# Side-chain swaps in a nanobody against an antibiotic biosynthesis monooxygenase

An arginine on one of the target's helices marked the binding site, offering both a positive charge and a long stem for nonpolar contact. The target was an antibiotic biosynthesis monooxygenase from the Terrabacteria group, possibly a single domain of it, and the binder was a nanobody. All structures and binding effects described here were computed, and none was measured.

Target sequence: MYIRIVRAQQQPGQGEELARRWQAFWESRMPSLPGFRHAHFGVNREANTAVAISVWDQRPDPALMEPLGQEFRAQVTDISAGEPVLEEYEMLGDF

Starting nanobody: DVQLVESGGGLVQAGGSLGLSCAASGTIFNILIMGWYRQAPGKQREMVATSFKDGVAYYADSAKGRFTISRDNAKNTVYLQMNSLKPEDTAVYYCNYGRRPSPSSYYEYWGQGTQVTVSS

Modelled complex:
Amino acid sequence: MYIRIVRAQQQPGQGEELARRWQAFWESRMPSLPGFRHAHFGVNREANTAVAISVWDQRPDPALMEPLGQEFRAQVTDISAGEPVLEEYEMLGDF
Amino acid sequence: DVQLVESGGGLVQAGGSLGLSCAASGTIFNILIMGWYRQAPGKQREMVATSFKDGVAYYADSAKGRFTISRDNAKNTVYLQMNSLKPEDTAVYYCNYGRRPSPSSYYEYWGQGTQVTVSS
Repeated sequence: MYIRIVRAQQQPGQGEELARRWQAFWESRMPSLPGFRHAHFGVNREANTAVAISVWDQRPDPALMEPLGQEFRAQVTDISAGEPVLEEYEMLGDF
Repeated sequence: DVQLVESGGGLVQAGGSLGLSCAASGTIFNILIMGWYRQAPGKQREMVATSFKDGVAYYADSAKGRFTISRDNAKNTVYLQMNSLKPEDTAVYYCNYGRRPSPSSYYEYWGQGTQVTVSS
């Protein structure tokens, strides 16, 4: 299984708006892809940072994830404060 | 069980057009995603166009502006209109769709493919 983490910075006070846009965009997209398990979005209000975490049976197809990610980033440019960072990890433990 | 059957492939001259269709046999519900992939000789299979249940579509860069995906949810049928065809579009085209009847169950279906050959 794989963990995908996207770390983002947003303009001050925009954490809730980013969360609303994240959910509106992804709730119909990620579950449509093979391997999807679940996803979560969190904010650190003091730091104006956010994290999107998703869990997959296998790495999602980059031919779909890359264009989807690019489209979402374009839709949130107005409230973004920097380039997001994608990290991927093989899951070796859970409970 | 469920079988996907592509049709509409063939030989066409560069600059021409083809329409592909794909239908599912049998009873199937809650198809989330329908798409078209292609595989040219000596290459890996690649996504060409994908349609989500809400009608939003995504295209490979090589297909943008020339190809149009559409779907008929009532008939479980997906279409690919290919215009301005190039010799580089020569490939076997496969339809693919996915459904998720429960959070822990995802089913993926592939057609057998239809040959598209574009001559210069």

Residues are numbered sequentially along each chain, without an antibody numbering scheme. At the start, binder D54 formed a salt bridge with that arginine, target R29, while binder F52 lay against target R29, S32, L33 and L68. Binder M47 and T50 met target L64, and CDR3 reached the target loop around P34.

Each candidate carried swaps in the binder and was compared with the parent, the best design up to that point.

## 1. L32P + V56G + Y58H

For L32P + V56G + Y58H, predicted binding was lower. In the parent, L32 of CDR1 rested on target S32. In CDR2, V56 grazed target R29, and Y58 covered target P67 and L68 while hydrogen-bonding to E71. The candidate could not be placed reliably on the target. Proline restricts the backbone, glycine loosens it and histidine offers less nonpolar surface, so any swap could have contributed.

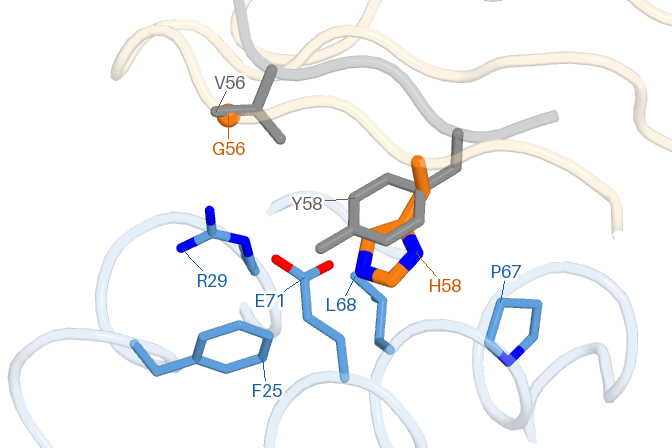
Y58H and V56G near target F25, R29, P67, L68 and E71, with old side chains gray, new ones orange and target residues blue. Dashes in these pictures mark polar contacts in a single prediction; the text goes by what most predictions agree on, which may be fewer bonds.

## 2. L32P + I33L + A57I

With L32P + I33L + A57I in place, modelled binding was weaker than for the parent. Binder I33 had lightly touched target S32 and L33, and A57 had no lasting contact. No dependable binding arrangement emerged. Proline at binder position 32 may have distorted CDR1, although it was never tested alone.

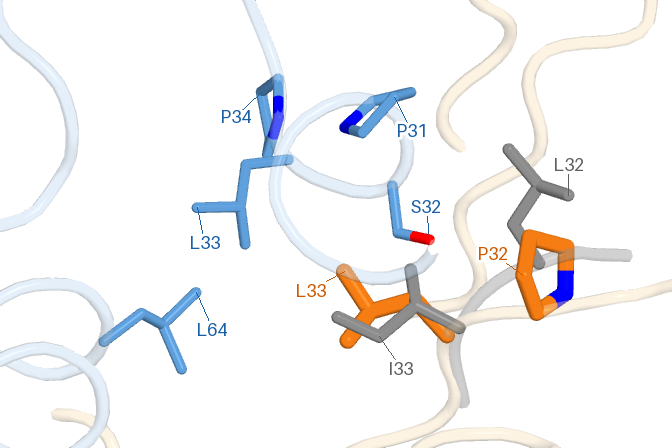
L32P and I33L beside target P31, S32, L33, P34 and L64.

## 3. I33T + Y58M

The I33T + Y58M candidate was expected to bind more weakly than the parent. Threonine put a polar group where isoleucine had approached target L33, and flexible methionine replaced the ring over target P67 and L68. Either might have loosened the fit, but the candidate's position was too uncertain to show new contacts.

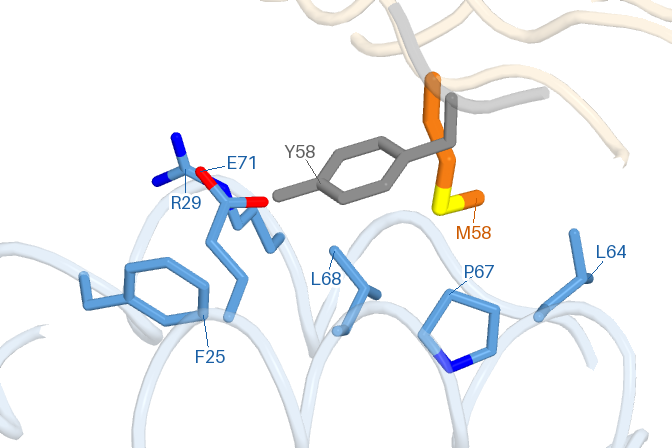
Y58M with target F25, R29, L64, P67, L68 and E71.

## 4. L32D + R99S

Predicted binding fell for L32D + R99S, and the complex was poorly defined. Aspartate introduced a charge where leucine had met target S32, which may have been costly to shield from water. R99 in CDR3 had made no stable target contact, so any effect of removing it was probably indirect.

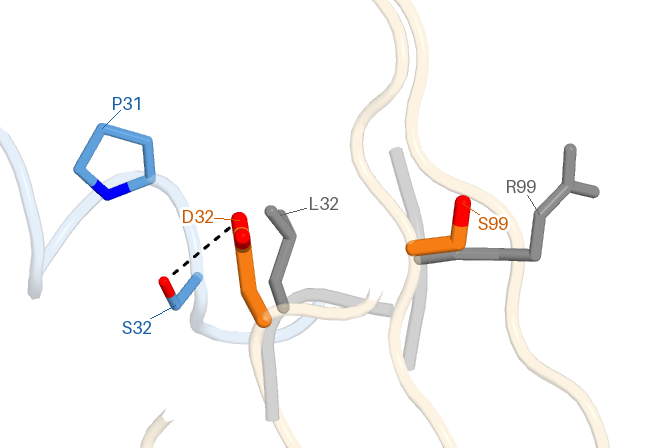
L32D and R99S, shown with target P31 and S32.

## 5. F29S + S104D

With F29S + S104D, modelled binding was far stronger than for the parent. Binder position 29 in CDR1 had no persistent target contact before or after. In CDR3, S104 had also lacked one, whereas D104 just reached R37 on a target strand. Attraction between these opposite charges was plausible, but so faint a contact did not explain the size of the gain, and F29S may have influenced loop shape. Both swaps were carried forward.

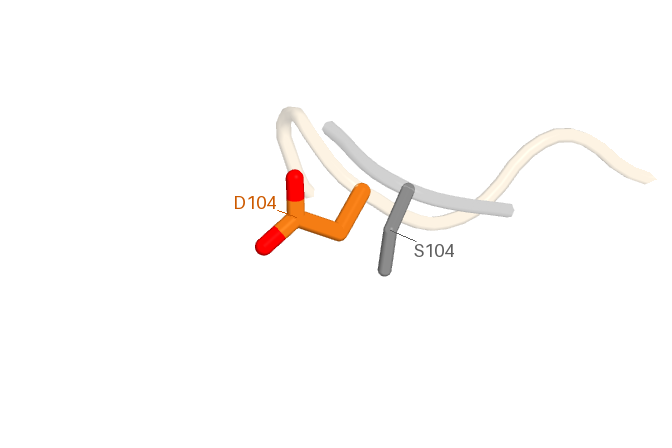
S104D, with no target residue near enough to be drawn.

## 6. L32N + V56L

The L32N + V56L candidate was expected to bind far more weakly than the new parent. N32 preserved the contact with target S32. V56 had by now settled against target R29, and the longer L56 reached both R29 and E71. These contacts did not account for the loss, and showed that touching more of the target need not improve a design.

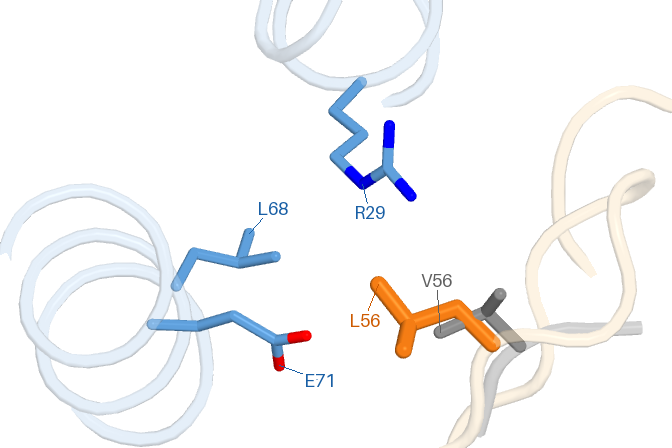
V56L among target R29, L68 and E71.

## 7. V56L + P101N

For V56L + P101N, predicted binding was much lower. L56 lay against target R29 as valine had, and CDR3 position 101 made no steady contact as either proline or asparagine. The contacts again left the outcome unexplained. V56L was shared with the previous candidate, suggesting that leucine fitted poorly among this parent's neighbouring side chains.

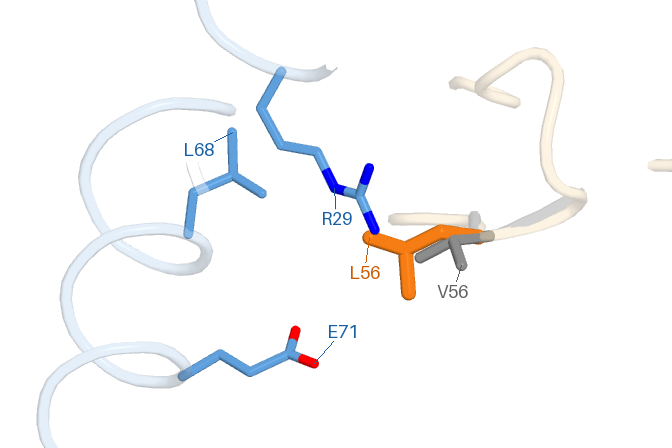
V56L next to target R29, L68 and E71.

## 8. Y106F + E108G

With Y106F + E108G in place, computed binding was far weaker than for the parent, and no reliable placement was found. Y106 had hydrogen-bonded to the backbone of target S32 and nestled against S32, L33 and P34, while E108 also leaned on P34. Phenylalanine lacks the tyrosine hydroxyl and glycine has no side chain, so the pair probably weakened CDR3's hold on this loop.

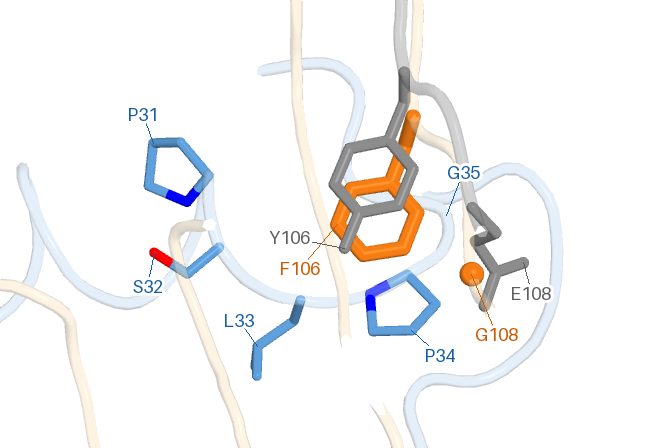
Y106F and E108G along target P31, S32, L33, P34 and G35.

## 9. Y58F + D104N

The Y58F + D104N candidate was expected to bind less tightly than the parent. F58 still lay against target P67, L68 and E71 but lost the hydrogen bond to E71. N104 brushed target R37 as aspartate had, without the complementary charge. Either lost polar interaction could have mattered, and this candidate could not separate them.

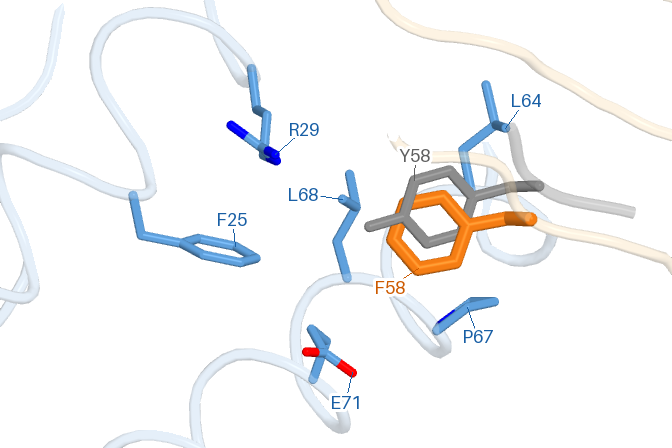
Y58F with target F25, R29, L64, P67, L68 and E71.

## 10. Y58R + E108W

Predicted binding dropped sharply for Y58R + E108W, and the binder had no well-defined position. Arginine might have paired with target E71, but it also brought charge to the nonpolar surface of P67 and L68. Tryptophan may have been too bulky where glutamate had rested on target P34.

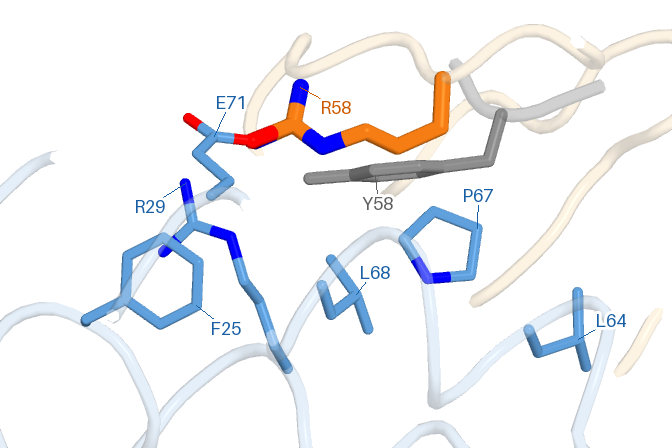
Y58R near target F25, R29, L64, P67, L68 and E71.

## 11. P101N + E108R

With P101N + E108R, modelled binding was much weaker than for the parent. P101 had no regular target contact to lose, whereas E108R reversed the charge of a residue touching target P34. The complex could not be modelled with confidence. Every replacement of E108 occurred in such a candidate, hinting that glutamate suited this position, though each came with another swap.

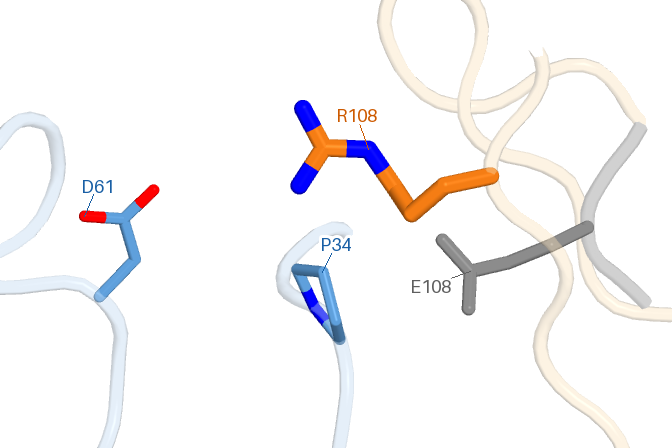
E108R beside target P34 and D61.

## 12. I33F + R100Y

The I33F + R100Y candidate was expected to bind far more weakly than the parent. R100 in CDR3 had hydrogen-bonded to the backbone of target P31, L33 and F36. Arginine can donate to several carbonyl oxygens at once, which tyrosine cannot reproduce. Phenylalanine also added bulk near target S32 and L33. With no trustworthy placement, both explanations remained inferences.

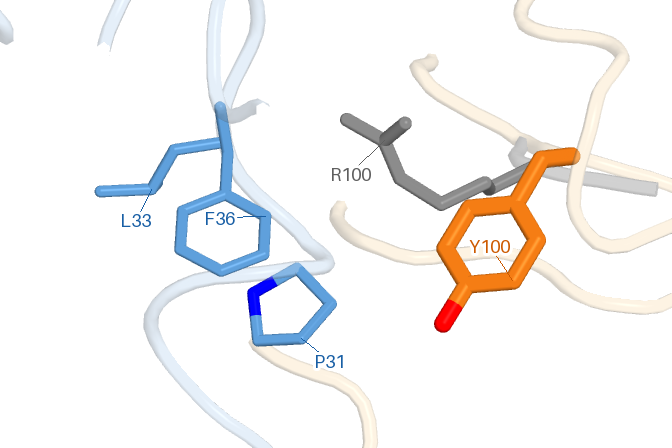
R100Y laid onto the parent's pose, with target P31, L33 and F36.

## 13. L32M + I33Y + V56L

For L32M + I33Y + V56L, predicted binding was far lower, and the binder's position was unresolved. The swaps altered both CDR1 residues facing target S32, along with the CDR2 residue on target R29. Tyrosine may have crowded the space that isoleucine occupied, but V56L had already accompanied large losses on this parent.

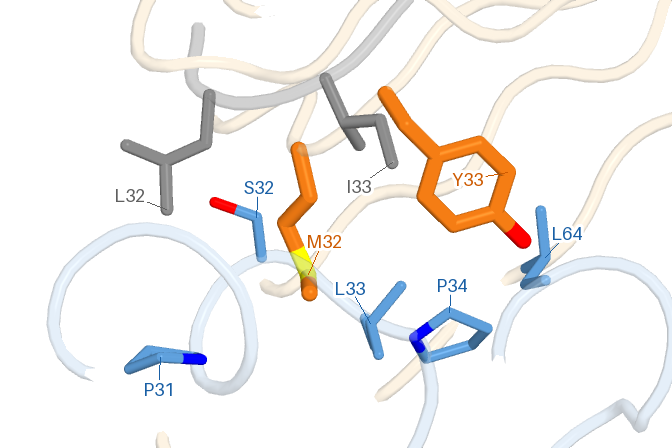
L32M and I33Y near target P31, S32, L33, P34 and L64.

## 14. R100W + Y106V

With R100W + Y106V in place, computed binding was far weaker than for the parent. Both original residues had hydrogen-bonded to the target backbone between P31 and F36. Tryptophan is a poor substitute for arginine's spread of donors, and valine lacks tyrosine's reach and hydroxyl. Losing these anchors probably explained why no convincing complex emerged.

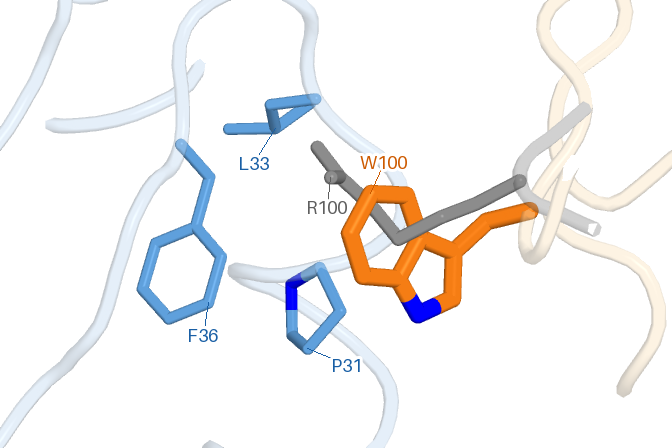
R100W superimposed on the parent's pose, with target P31, L33 and F36.

## 15. V56L + Y58V

The V56L + Y58V candidate was expected to bind more tightly than the parent. L56 met target R29 and E71, while V58 kept the contacts with target P67 and L68. The hydrogen bond to E71 disappeared, as did that from binder R100 to the target F36 backbone, so neither was indispensable.

Leucine at 56 had appeared only in poorer candidates while Y58 was present. The smaller valine may have made room for it while keeping P67 and L68 covered, although Y58V was not tested alone. Both swaps were retained.

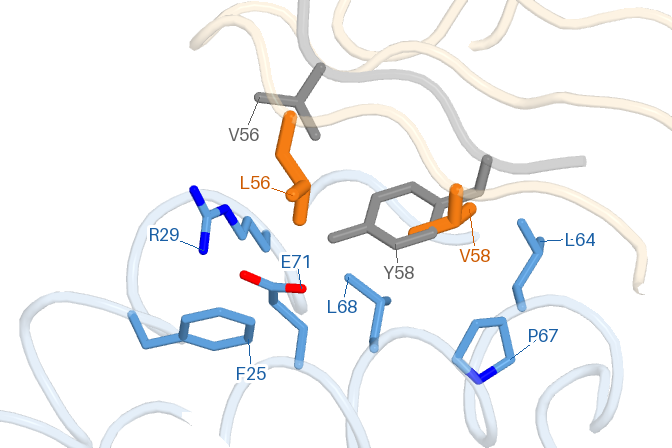
Y58V and V56L with target F25, R29, L64, P67, L68 and E71.

## 16. L32N + P101N + Y107D

Predicted binding rose for L32N + P101N + Y107D. N32 touched target S32 as leucine had, and CDR3 positions 101 and 107 had no sustained target contact before or after. Elsewhere, binder I33 settled onto target L33, and R100 regained its hydrogen bond to the target F36 backbone, suggesting a small adjustment of the loops.

L32N and P101N had each appeared in much poorer candidates, so their effects may have depended on context, or Y107D may have outweighed them. All three were carried forward.

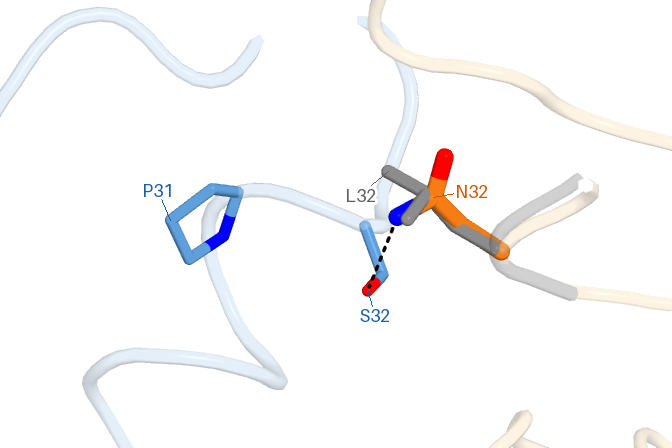
L32N beside target P31 and S32.

## 17. I33H + T50K

With I33H + T50K, modelled binding was far weaker than for the parent. H33 gave up the contact with target L33, instead touching target S32 and hydrogen-bonding to its backbone. K50 in CDR2 still met target L64, but placed a charge against that nonpolar side chain.

Binder R100 gained a contact with target P31 but lost its bond to F36. Binder Y106 lost its bond to the target S32 backbone, and F52 lost contact with S32. The new hydrogen bond thus appeared to come at the expense of established interactions.

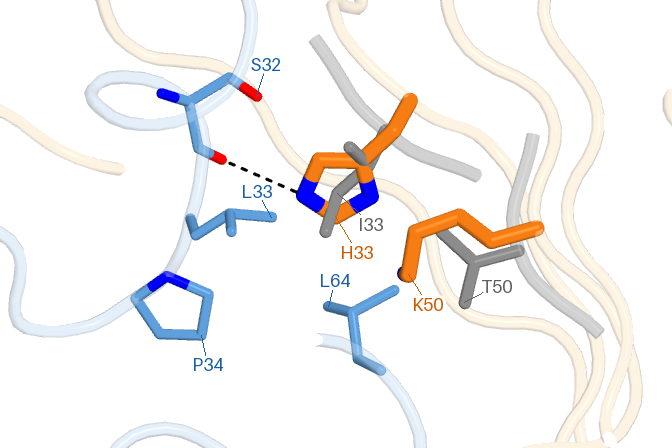
I33H and T50K near target S32, L33, P34 and L64.

## The final design

Candidate 16 was the best overall, carrying F29S + L32N + V56L + Y58V + P101N + S104D + Y107D. Its predicted binding was far stronger than that of the starting nanobody, and its interface was modelled with moderate confidence. In this complex, binder D104 formed a salt bridge with target R37, and L56 also reached target F25.

Final nanobody: DVQLVESGGGLVQAGGSLGLSCAASGTISNINIMGWYRQAPGKQREMVATSFKDGLAVYADSAKGRFTISRDNAKNTVYLQMNSLKPEDTAVYYCNYGRRNSPDSYDEYWGQGTQVTVSS

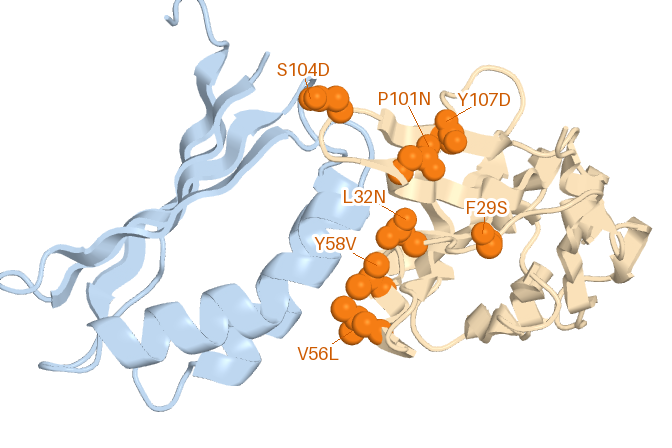
The final complex, with the target pale blue, the binder pale orange and side chains that differ from the start as orange spheres.

## What the target wants from a binder

On the target's helices, the predictions favored mostly nonpolar coverage: binder F52 against R29, S32, L33 and L68, M47 against A63 and L64, and T50 against L64. They also favored L56 together with a compact V58 over target P67 and L68. Acidic residues complemented the target's arginines, with binder D54 at R29 and D104 at R37. M47, F52 and D54 were never varied, so their support came from contacts alone.

Along target P31 to F36, the predictions favored side chains able to hydrogen-bond to the backbone, namely binder R100 and Y106. Binder I33 lay against target L33, E108 against P34 and a neutral N32 against S32.

The predictions disfavored candidates that replaced R100, Y106, E108 or I33, put proline or aspartate at binder position 32, added positive charge at 50 or 58, or combined L56 with Y58. Because every candidate carried several swaps, these preferences apply most securely to the combinations tested.